# Editing a nanobody against a Bacillus cereus group protein

The starting design is a 112-residue nanobody that sits against its target, the group-specific protein from the Bacillus cereus group, mainly through its CDR2 loop. The structures and binding outcomes described here all come from prediction, and none has been measured in an assay.

Target sequence: MEIEALIVQPKEDVLICNLPCTLEVFEGVLGGNVSLMDLPYGYVLICKENKGKQINKVILKRNIEDTFIVVKKDGETGSVMGVKEEKDLLVDIFSKEHIVEEDFDVLVNVLC

Starting design: EVQLVESGGGLVQAGGSLRLSCVASGITIGDSLLAWYRQPPGNERDWVATIHEDFTRYADSVKGRFTVSRDNAKNTLYLQMNSLEPEDTATYYCWDGTANIWGQGTLVTVSS

Predicted starting complex, target first:
């Protein structure tokens, strides 16, 4: 099963990619073991567990280093799932260098 | 039968170059998330590079020296390795993350 996810690399445009929804694939994209960070509105940031070499973004007052993936979490099962029609808004959010909680508020009118 | 077969490994002096190939059969690699890993003697398997569509990503230790690419017409994944160092000595494996299959590996030995 494939999902649409954002891939956010330092100093690169945000990409939307179709990925198999498996731990092995996320580890292959990121090059190592992964950890998860919850984001507003049920989104999840997947990043490499080890310290990165290069600061990518500042998100919710945290330095996020190296490449990361953005996906959504199913509210009922807690399982990872793809982003949907709001993906272009997500690209706009994650194109910023500093991302605060209020930046996600553009999603409210699409998600209702 | 689904297979990945690596080739192009060998003995090379430091500063030299090699091009590794990974030929897929039984599957089409065009849409796959593909990666190279390497296992240095007596060590764990380390991630080297990933390619998915036009997305590429490299381990810091090889960035600027290695280039991953693919040729969909030949159903083949490549790793161009330049400016080789003794620390690059390892068995190199290709991985298809979409099918979750590994090749058998090809040995690269870099002498000083």
């Amino acid at each position: 099963m494939e999902i649409e996810a954002l891939i956010v690399q330092p100093k690169e445009d945000v990409l939307i990619c179709n990925l198999p929804c498996t731990l092995e694939v996320f580890e292959g994209v990121l090059g190592g073991n992964v950890s998860l960070m919850d984001l507003p509105y049920g989104y999840v940031l997947i990043c490499k567990e080890n310290k990165g070499k290069q600061i990518n973004k500042v998100i919710l007052k945290r330095n996020i280093e190296d490449t990361f993936i953005v996906v959504k979490k199913d509210g009922e099962t807690g399982s990872v799932m793809g982003v949907k029609e709001e993906k272009d808004l997500l690209v706009d959010i994650f194109s910023k260098e500093h991302i605060v909680e209020e930046d996600f508020d553009v999603l409210v009118n699409v998600l209702c | 039968e689904v297979q990945l077969v690596e080739s192009g490994g060998g003995l090379v002096q430091a500063g030299g170059s090699l091009r590794l190939s990974c030929v897929a059969s039984g599957i089409t690699i065009g849409d796959s998330l593909l990666a190279w890993y390497r296992q240095p003697p007596g060590n764990e398997r380390d991630w080297v590079a990933t390619i998915h569509e036009d997305f590429t990503r490299y381990a810091d230790s090889v960035k600027g020296r290695f280039t991953v690419s693919r040729d969909n017409a030949k159903n083949t994944l490549y790793l161009q390795m330049n400016s080789l160092e003794p620390e690059d000595t390892a068995t190199y494996y290709c991985w298809d993350g979409t099918a979750n299959i590994w090749g058998q590996g090809t040995l690269v030995t870099v002498s000083s």

Numbering runs sequentially along each chain, without antibody conventions. In CDR2, the binder's Phe55 lies across the target's Ile7, Gln9, Leu15 and Val29. His52 rests on target Cys17 and hydrogen-bonds to the backbone of Asn18, Thr50 bonds to the backbone of target Gly28, and Arg57 reaches the end of the target's helix and the loop around Thr67.

From CDR3, Trp95 leans on that helix at Glu24 and Gly28, while Thr98 meets target Pro20. Leu33 in CDR1 and framework residues Trp47 and Asp60 touch the target's Val29, Gly31 and Lys53, respectively.

## Round 1: Arg57 to Asn

For Arg57 to Asn, the predicted binding verdict is strongly favorable. The arginine hydrogen-bonds to the target's Thr67 and the backbone of Val29 and Leu30, and forms a salt bridge with Asp66, but it also brings its positive charge close to Lys48. Asparagine keeps only the Val29 backbone bond.

Around it the interface resettles: binder Thr56 gains a backbone hydrogen bond to target Gln9 and Thr50 moves snugly against Gly28, while Leu33, Phe55 and Trp95 each give up some contact. A compact, neutral amide may let the loop seat better while relieving the repulsion from Lys48. The Asn57 variant becomes the working design.

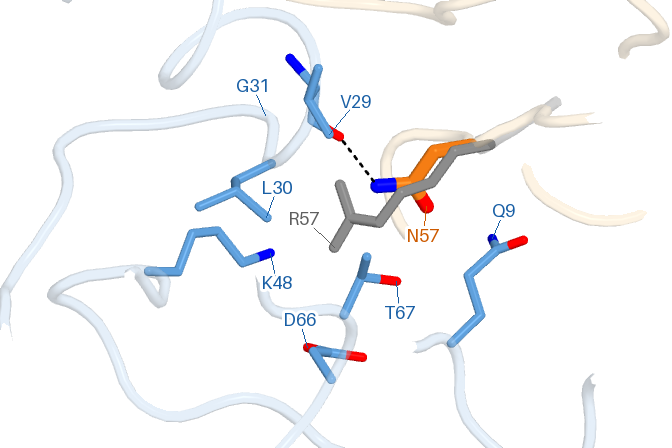
Arg57 to Asn, with the old side chain in gray, the new one in orange and target residues, including Val29, Lys48, Asp66 and Thr67, in blue. Each close-up shows one of several predicted models, with close polar atoms joined by dashes; the discussion ignores those that don't recur across predictions.

## Round 2: Thr56 to Ser

No effect on affinity is expected from Thr56 to Ser. The bond from this CDR2 position to target Gln9 runs through the binder's backbone, so it survives the loss of a methyl group. Binder Glu53 picks up contact with target Cys17, without evident benefit. The working design keeps Thr56.

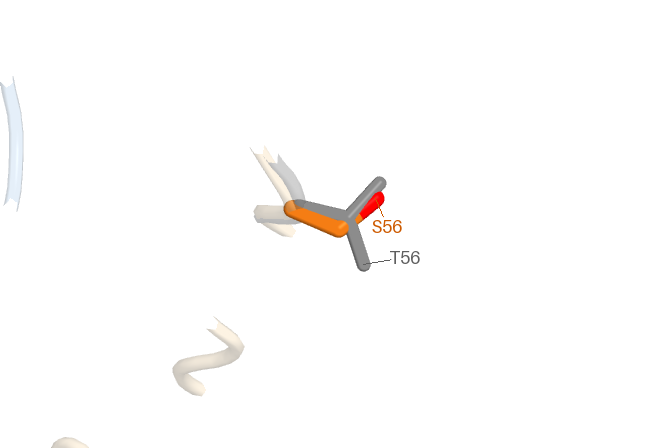
Thr56 to Ser, with no target residue near enough to draw.

## Round 3: Asn57 to Val

The model estimates that Asn57 to Val greatly diminishes binding. Valine has no polar side-chain group to replace the bond to the target's Val29 backbone, and it only grazes Gln9, Val29 and Thr67. Binder Phe55 also slips away from Gln9 and Thr67 toward Cys17. The amide seems to help hold the loop in place, and Asn57 stays.

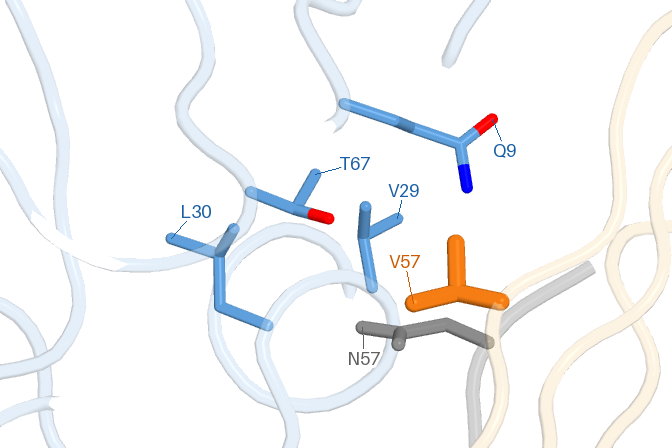
Asn57 to Val, beside target Gln9, Val29, Leu30 and Thr67.

## Round 4: Thr56 to Ile

Predicted binding after Thr56 to Ile is better than that of the working design. The backbone bond to target Gln9 persists, and binder Glu53 gains contact with Cys17. Both also hold with serine, so the contacts do not explain the improvement. Perhaps the larger, nonpolar branched side chain steadies the loop's own shape. Ile56 joins Asn57 in the working design.

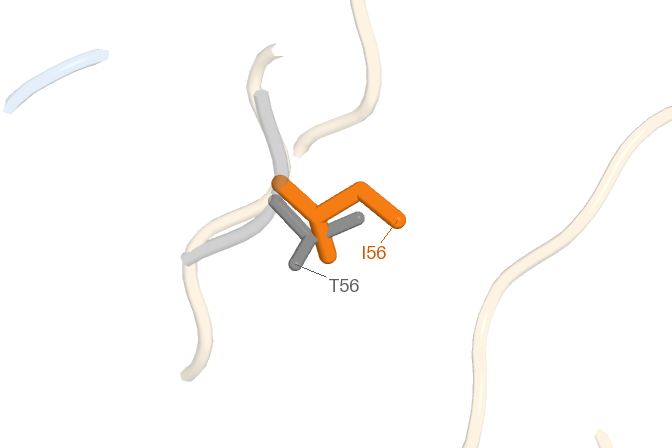
Thr56 to Ile, with no target residue within drawing range.

## Round 5: Glu53 to Asn

The computed verdict on Glu53 to Asn is strongly unfavorable. Glutamate at this CDR2 position lies against Cys17 on the target's strand, whereas asparagine holds no lasting contact. The shorter side chain may simply fall short, though the lost negative charge could matter too. Glu53 is retained.

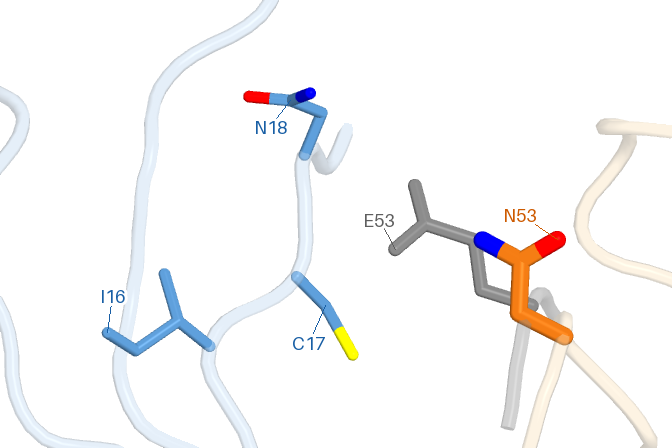
Glu53 to Asn, alongside target Ile16, Cys17 and Asn18.

## Round 6: Gly30 to Ser

Gly30 to Ser is expected to have no real effect on affinity. Neither residue at this CDR1 position engages the target consistently, so the added hydroxyl apparently has nothing to work with. The working design is unchanged.

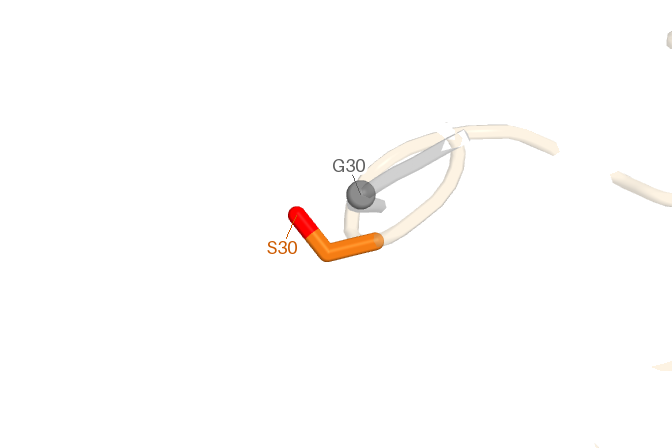
Gly30 to Ser, with no target residue close enough to show.

## Round 7: Asp31 to Thr

By the model's estimate, Asp31 to Thr leaves binding about where it is. This CDR1 position also stays clear of the target before and after, which probably explains why removing its charge matters so little. Asp31 remains.

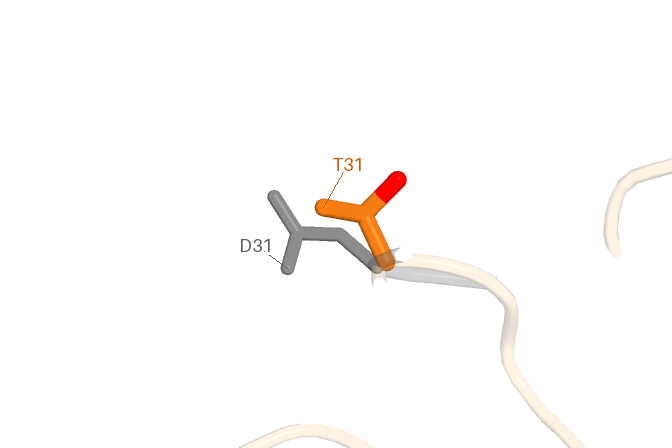
Asp31 to Thr, too far from the target for any of its residues to appear.

## Round 8: Asp54 to Gln

With Asp54 to Gln, modelled binding is on par with that of the working design. Both side chains rest against Leu15 on the target's strand. A leucine offers neither a charge nor a side-chain hydrogen bond, so it plausibly accepts an acid or an amide equally well. The edit is not carried forward.

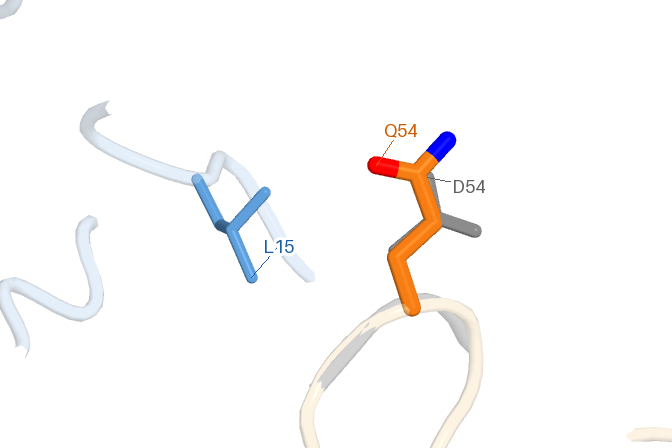
Asp54 to Gln, next to target Leu15.

## Round 9: Glu53 to Lys

For Glu53 to Lys, the prediction is sharply unfavorable. The contact with target Cys17 disappears, and neighboring Asp54 lets go of Leu15. Lysine is long enough to reach, so length alone cannot account for both substitutions here. Both remove the carboxylate, which suggests that it matters, although no charged partner is evident. Glu53 stays.

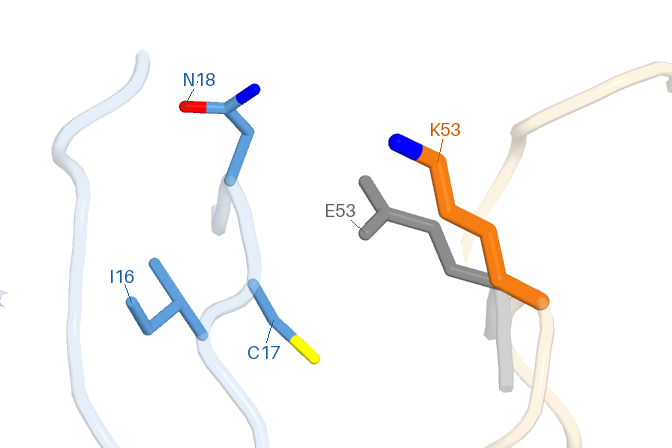
Glu53 to Lys, facing target Ile16, Cys17 and Asn18.

## Round 10: Gly97 to Tyr

The expected effect of Gly97 to Tyr on affinity is severely detrimental. This CDR3 glycine only brushes the target's Pro20 and Val25. Tyrosine settles against Val25 and Gly28 and hydrogen-bonds to the Gly28 backbone, but binder Trp95 loses Val25, and Glu53 and Asp54 lose Cys17 and Leu15. The ring likely wedges into the interface and displaces more useful contacts. Gly97 is kept.

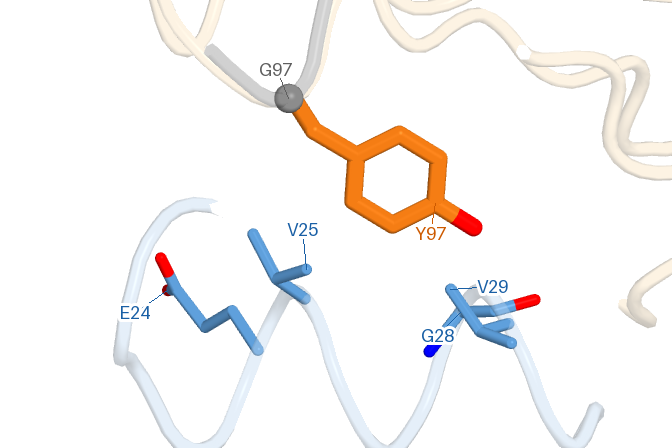
Gly97 to Tyr, against target Glu24, Val25, Gly28 and Val29.

## Round 11: Phe55 to Tyr

The model predicts essentially unchanged binding for Phe55 to Tyr. The ring still covers the target's Ile7, Gln9 and Val29, now also reaches Leu15 and Thr67, and gains a hydrogen bond to the Val29 backbone. Binder Asn57 loses its own bond to that backbone, so this looks like an even trade. The working design keeps Phe55.

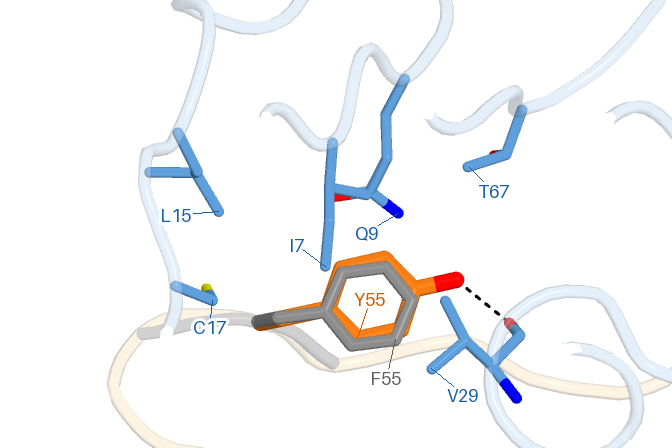
Phe55 to Tyr, among target Ile7, Gln9, Leu15, Cys17, Val29 and Thr67.

## Round 12: Trp95 to Phe

Computed binding after Trp95 to Phe is far worse than that of the working design. The tryptophan lies against Glu24 and Val25 on the target's helix. With phenylalanine the complex cannot be placed reliably, so there are no new contacts to interpret. The broad indole may be needed to cover the helix or support CDR3. Trp95 remains.

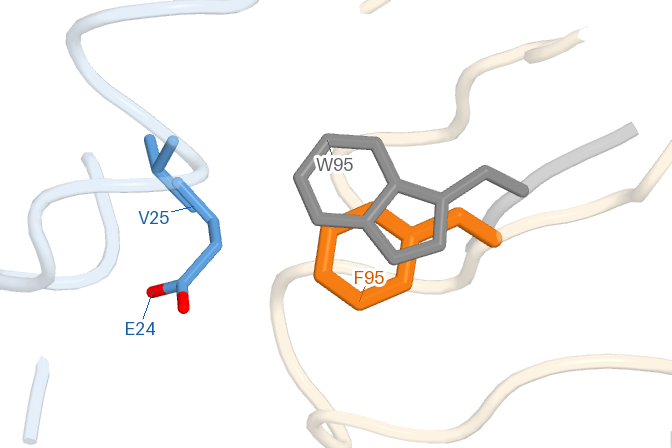
Trp95 to Phe, by target Glu24 and Val25.

## Round 13: His52 to Phe

The modelled verdict on His52 to Phe is unfavorable. Histidine in this CDR2 position hydrogen-bonds to the backbone of target Asn18. Phenylalanine exchanges that bond for close contact with Cys17, Asn18 and Leu19, and binder Glu53 loses Cys17. The larger, nonpolar ring appears to be a poorer match for the exposed strand backbone, and His52 stays.

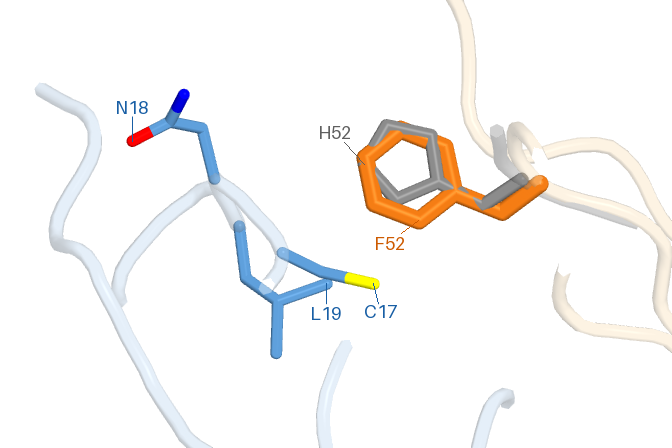
His52 to Phe, along target Cys17, Asn18 and Leu19.

## Round 14: Asn57 to Trp

Asn57 to Trp is expected to be highly detrimental to affinity. Asparagine bonds to the target's Val29 backbone, while the tryptophan variant yields no trustworthy arrangement of the complex. The indole is probably too bulky for the space beside binder Phe55, though that cannot be read from contacts. Asn57 is retained.

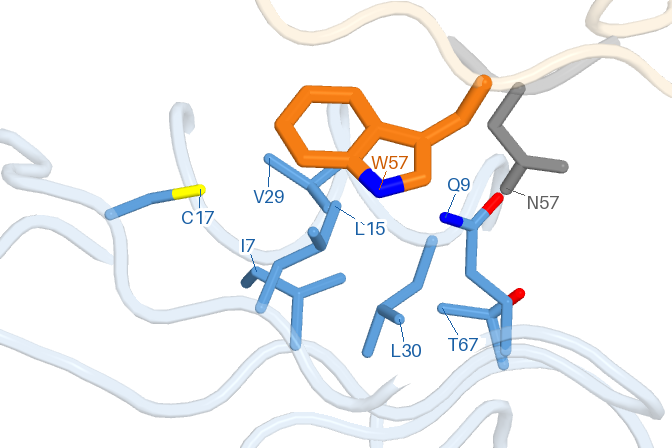
Asn57 to Trp, with target Ile7, Gln9, Leu15, Cys17, Val29, Leu30 and Thr67.

## Round 15: His52 to Tyr

The model estimates that His52 to Tyr diminishes binding. Tyrosine preserves a hydrogen bond to the target's Asn18 backbone and adds contact with Cys17, Asn18 and Leu19, yet binder Glu53 again loses Cys17. Since both aromatic replacements fare worse with or without the bond, their size and the disturbance of Glu53 are the likelier shared cause. His52 is kept.

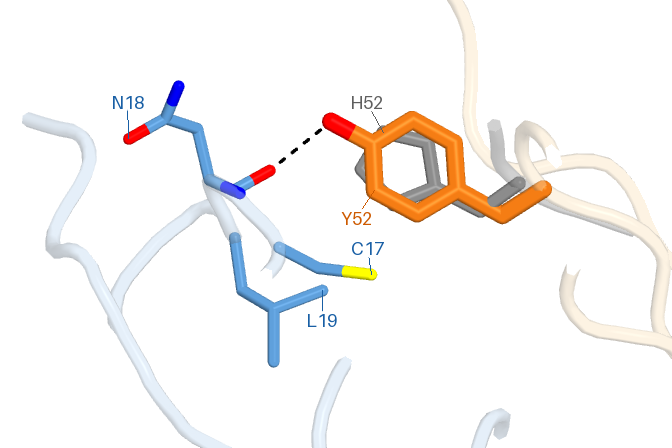
His52 to Tyr, beside target Cys17, Asn18 and Leu19.

## Round 16: Asn57 to Leu

Predicted binding after Asn57 to Leu falls far below that of the working design. Leucine fits against the target's Gln9, Val29 and Thr67 but cannot replace the amide's hydrogen bond. Binder Leu33 gains contact with the helix and Thr50 shifts from Gly28 to Val29, while Glu53 and Asp54 come off the strand. Leucine is close to asparagine in size, so the site seems to need polarity as well as compactness. Asn57 stays.

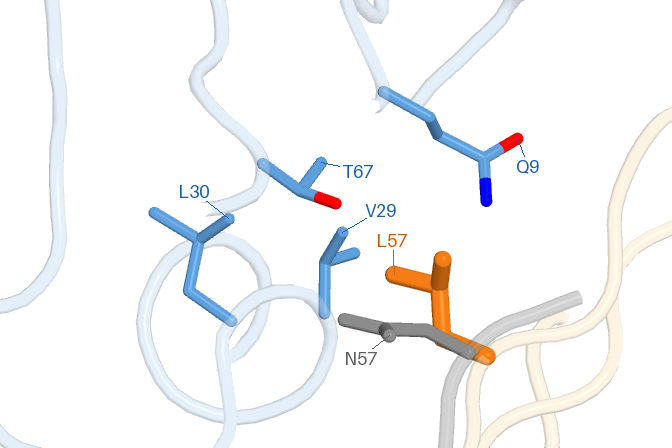
Asn57 to Leu, near target Gln9, Val29, Leu30 and Thr67.

## The final design

The best design overall carries Arg57 to Asn and Thr56 to Ile. It is predicted to bind far better than the start, with a confidently modelled interface.

Final sequence: EVQLVESGGGLVQAGGSLRLSCVASGITIGDSLLAWYRQPPGNERDWVATIHEDFINYADSVKGRFTVSRDNAKNTLYLQMNSLEPEDTATYYCWDGTANIWGQGTLVTVSS

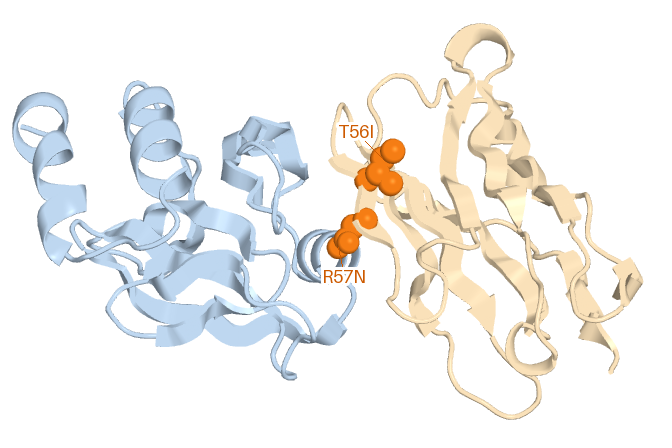
The whole final complex, with the target in pale blue, the binder in pale orange and the side chains that differ from the start as orange spheres.

## What this target wants from a binder

The predictions favor a CDR2 that bridges the target's strand and helix through hydrogen bonds to exposed backbone: Thr50, helped by framework Trp47, to Gly28, His52 to Asn18, and Asn57 to Val29. Position 57 does best as a small, neutral amide, position 52 as histidine, and position 53 as glutamate beside target Cys17. Position 55 takes phenylalanine or tyrosine over target Ile7 and Val29. Position 56 bonds to target Gln9 through its backbone and favors isoleucine, for reasons that remain unclear.

In CDR3, the predictions favor tryptophan at 95 against the helix and glycine at 97, with Thr98 resting on target Pro20. Binder positions 30, 31 and 54 tolerate the polar replacements tried.

They disfavor arginine or hydrophobic side chains at 57, larger rings at 52, asparagine or lysine at 53, a smaller ring at 95 and tyrosine at 97. Extra local contact is a poor guide here, because it often comes with the rest of CDR2 losing its hold on the target's strand.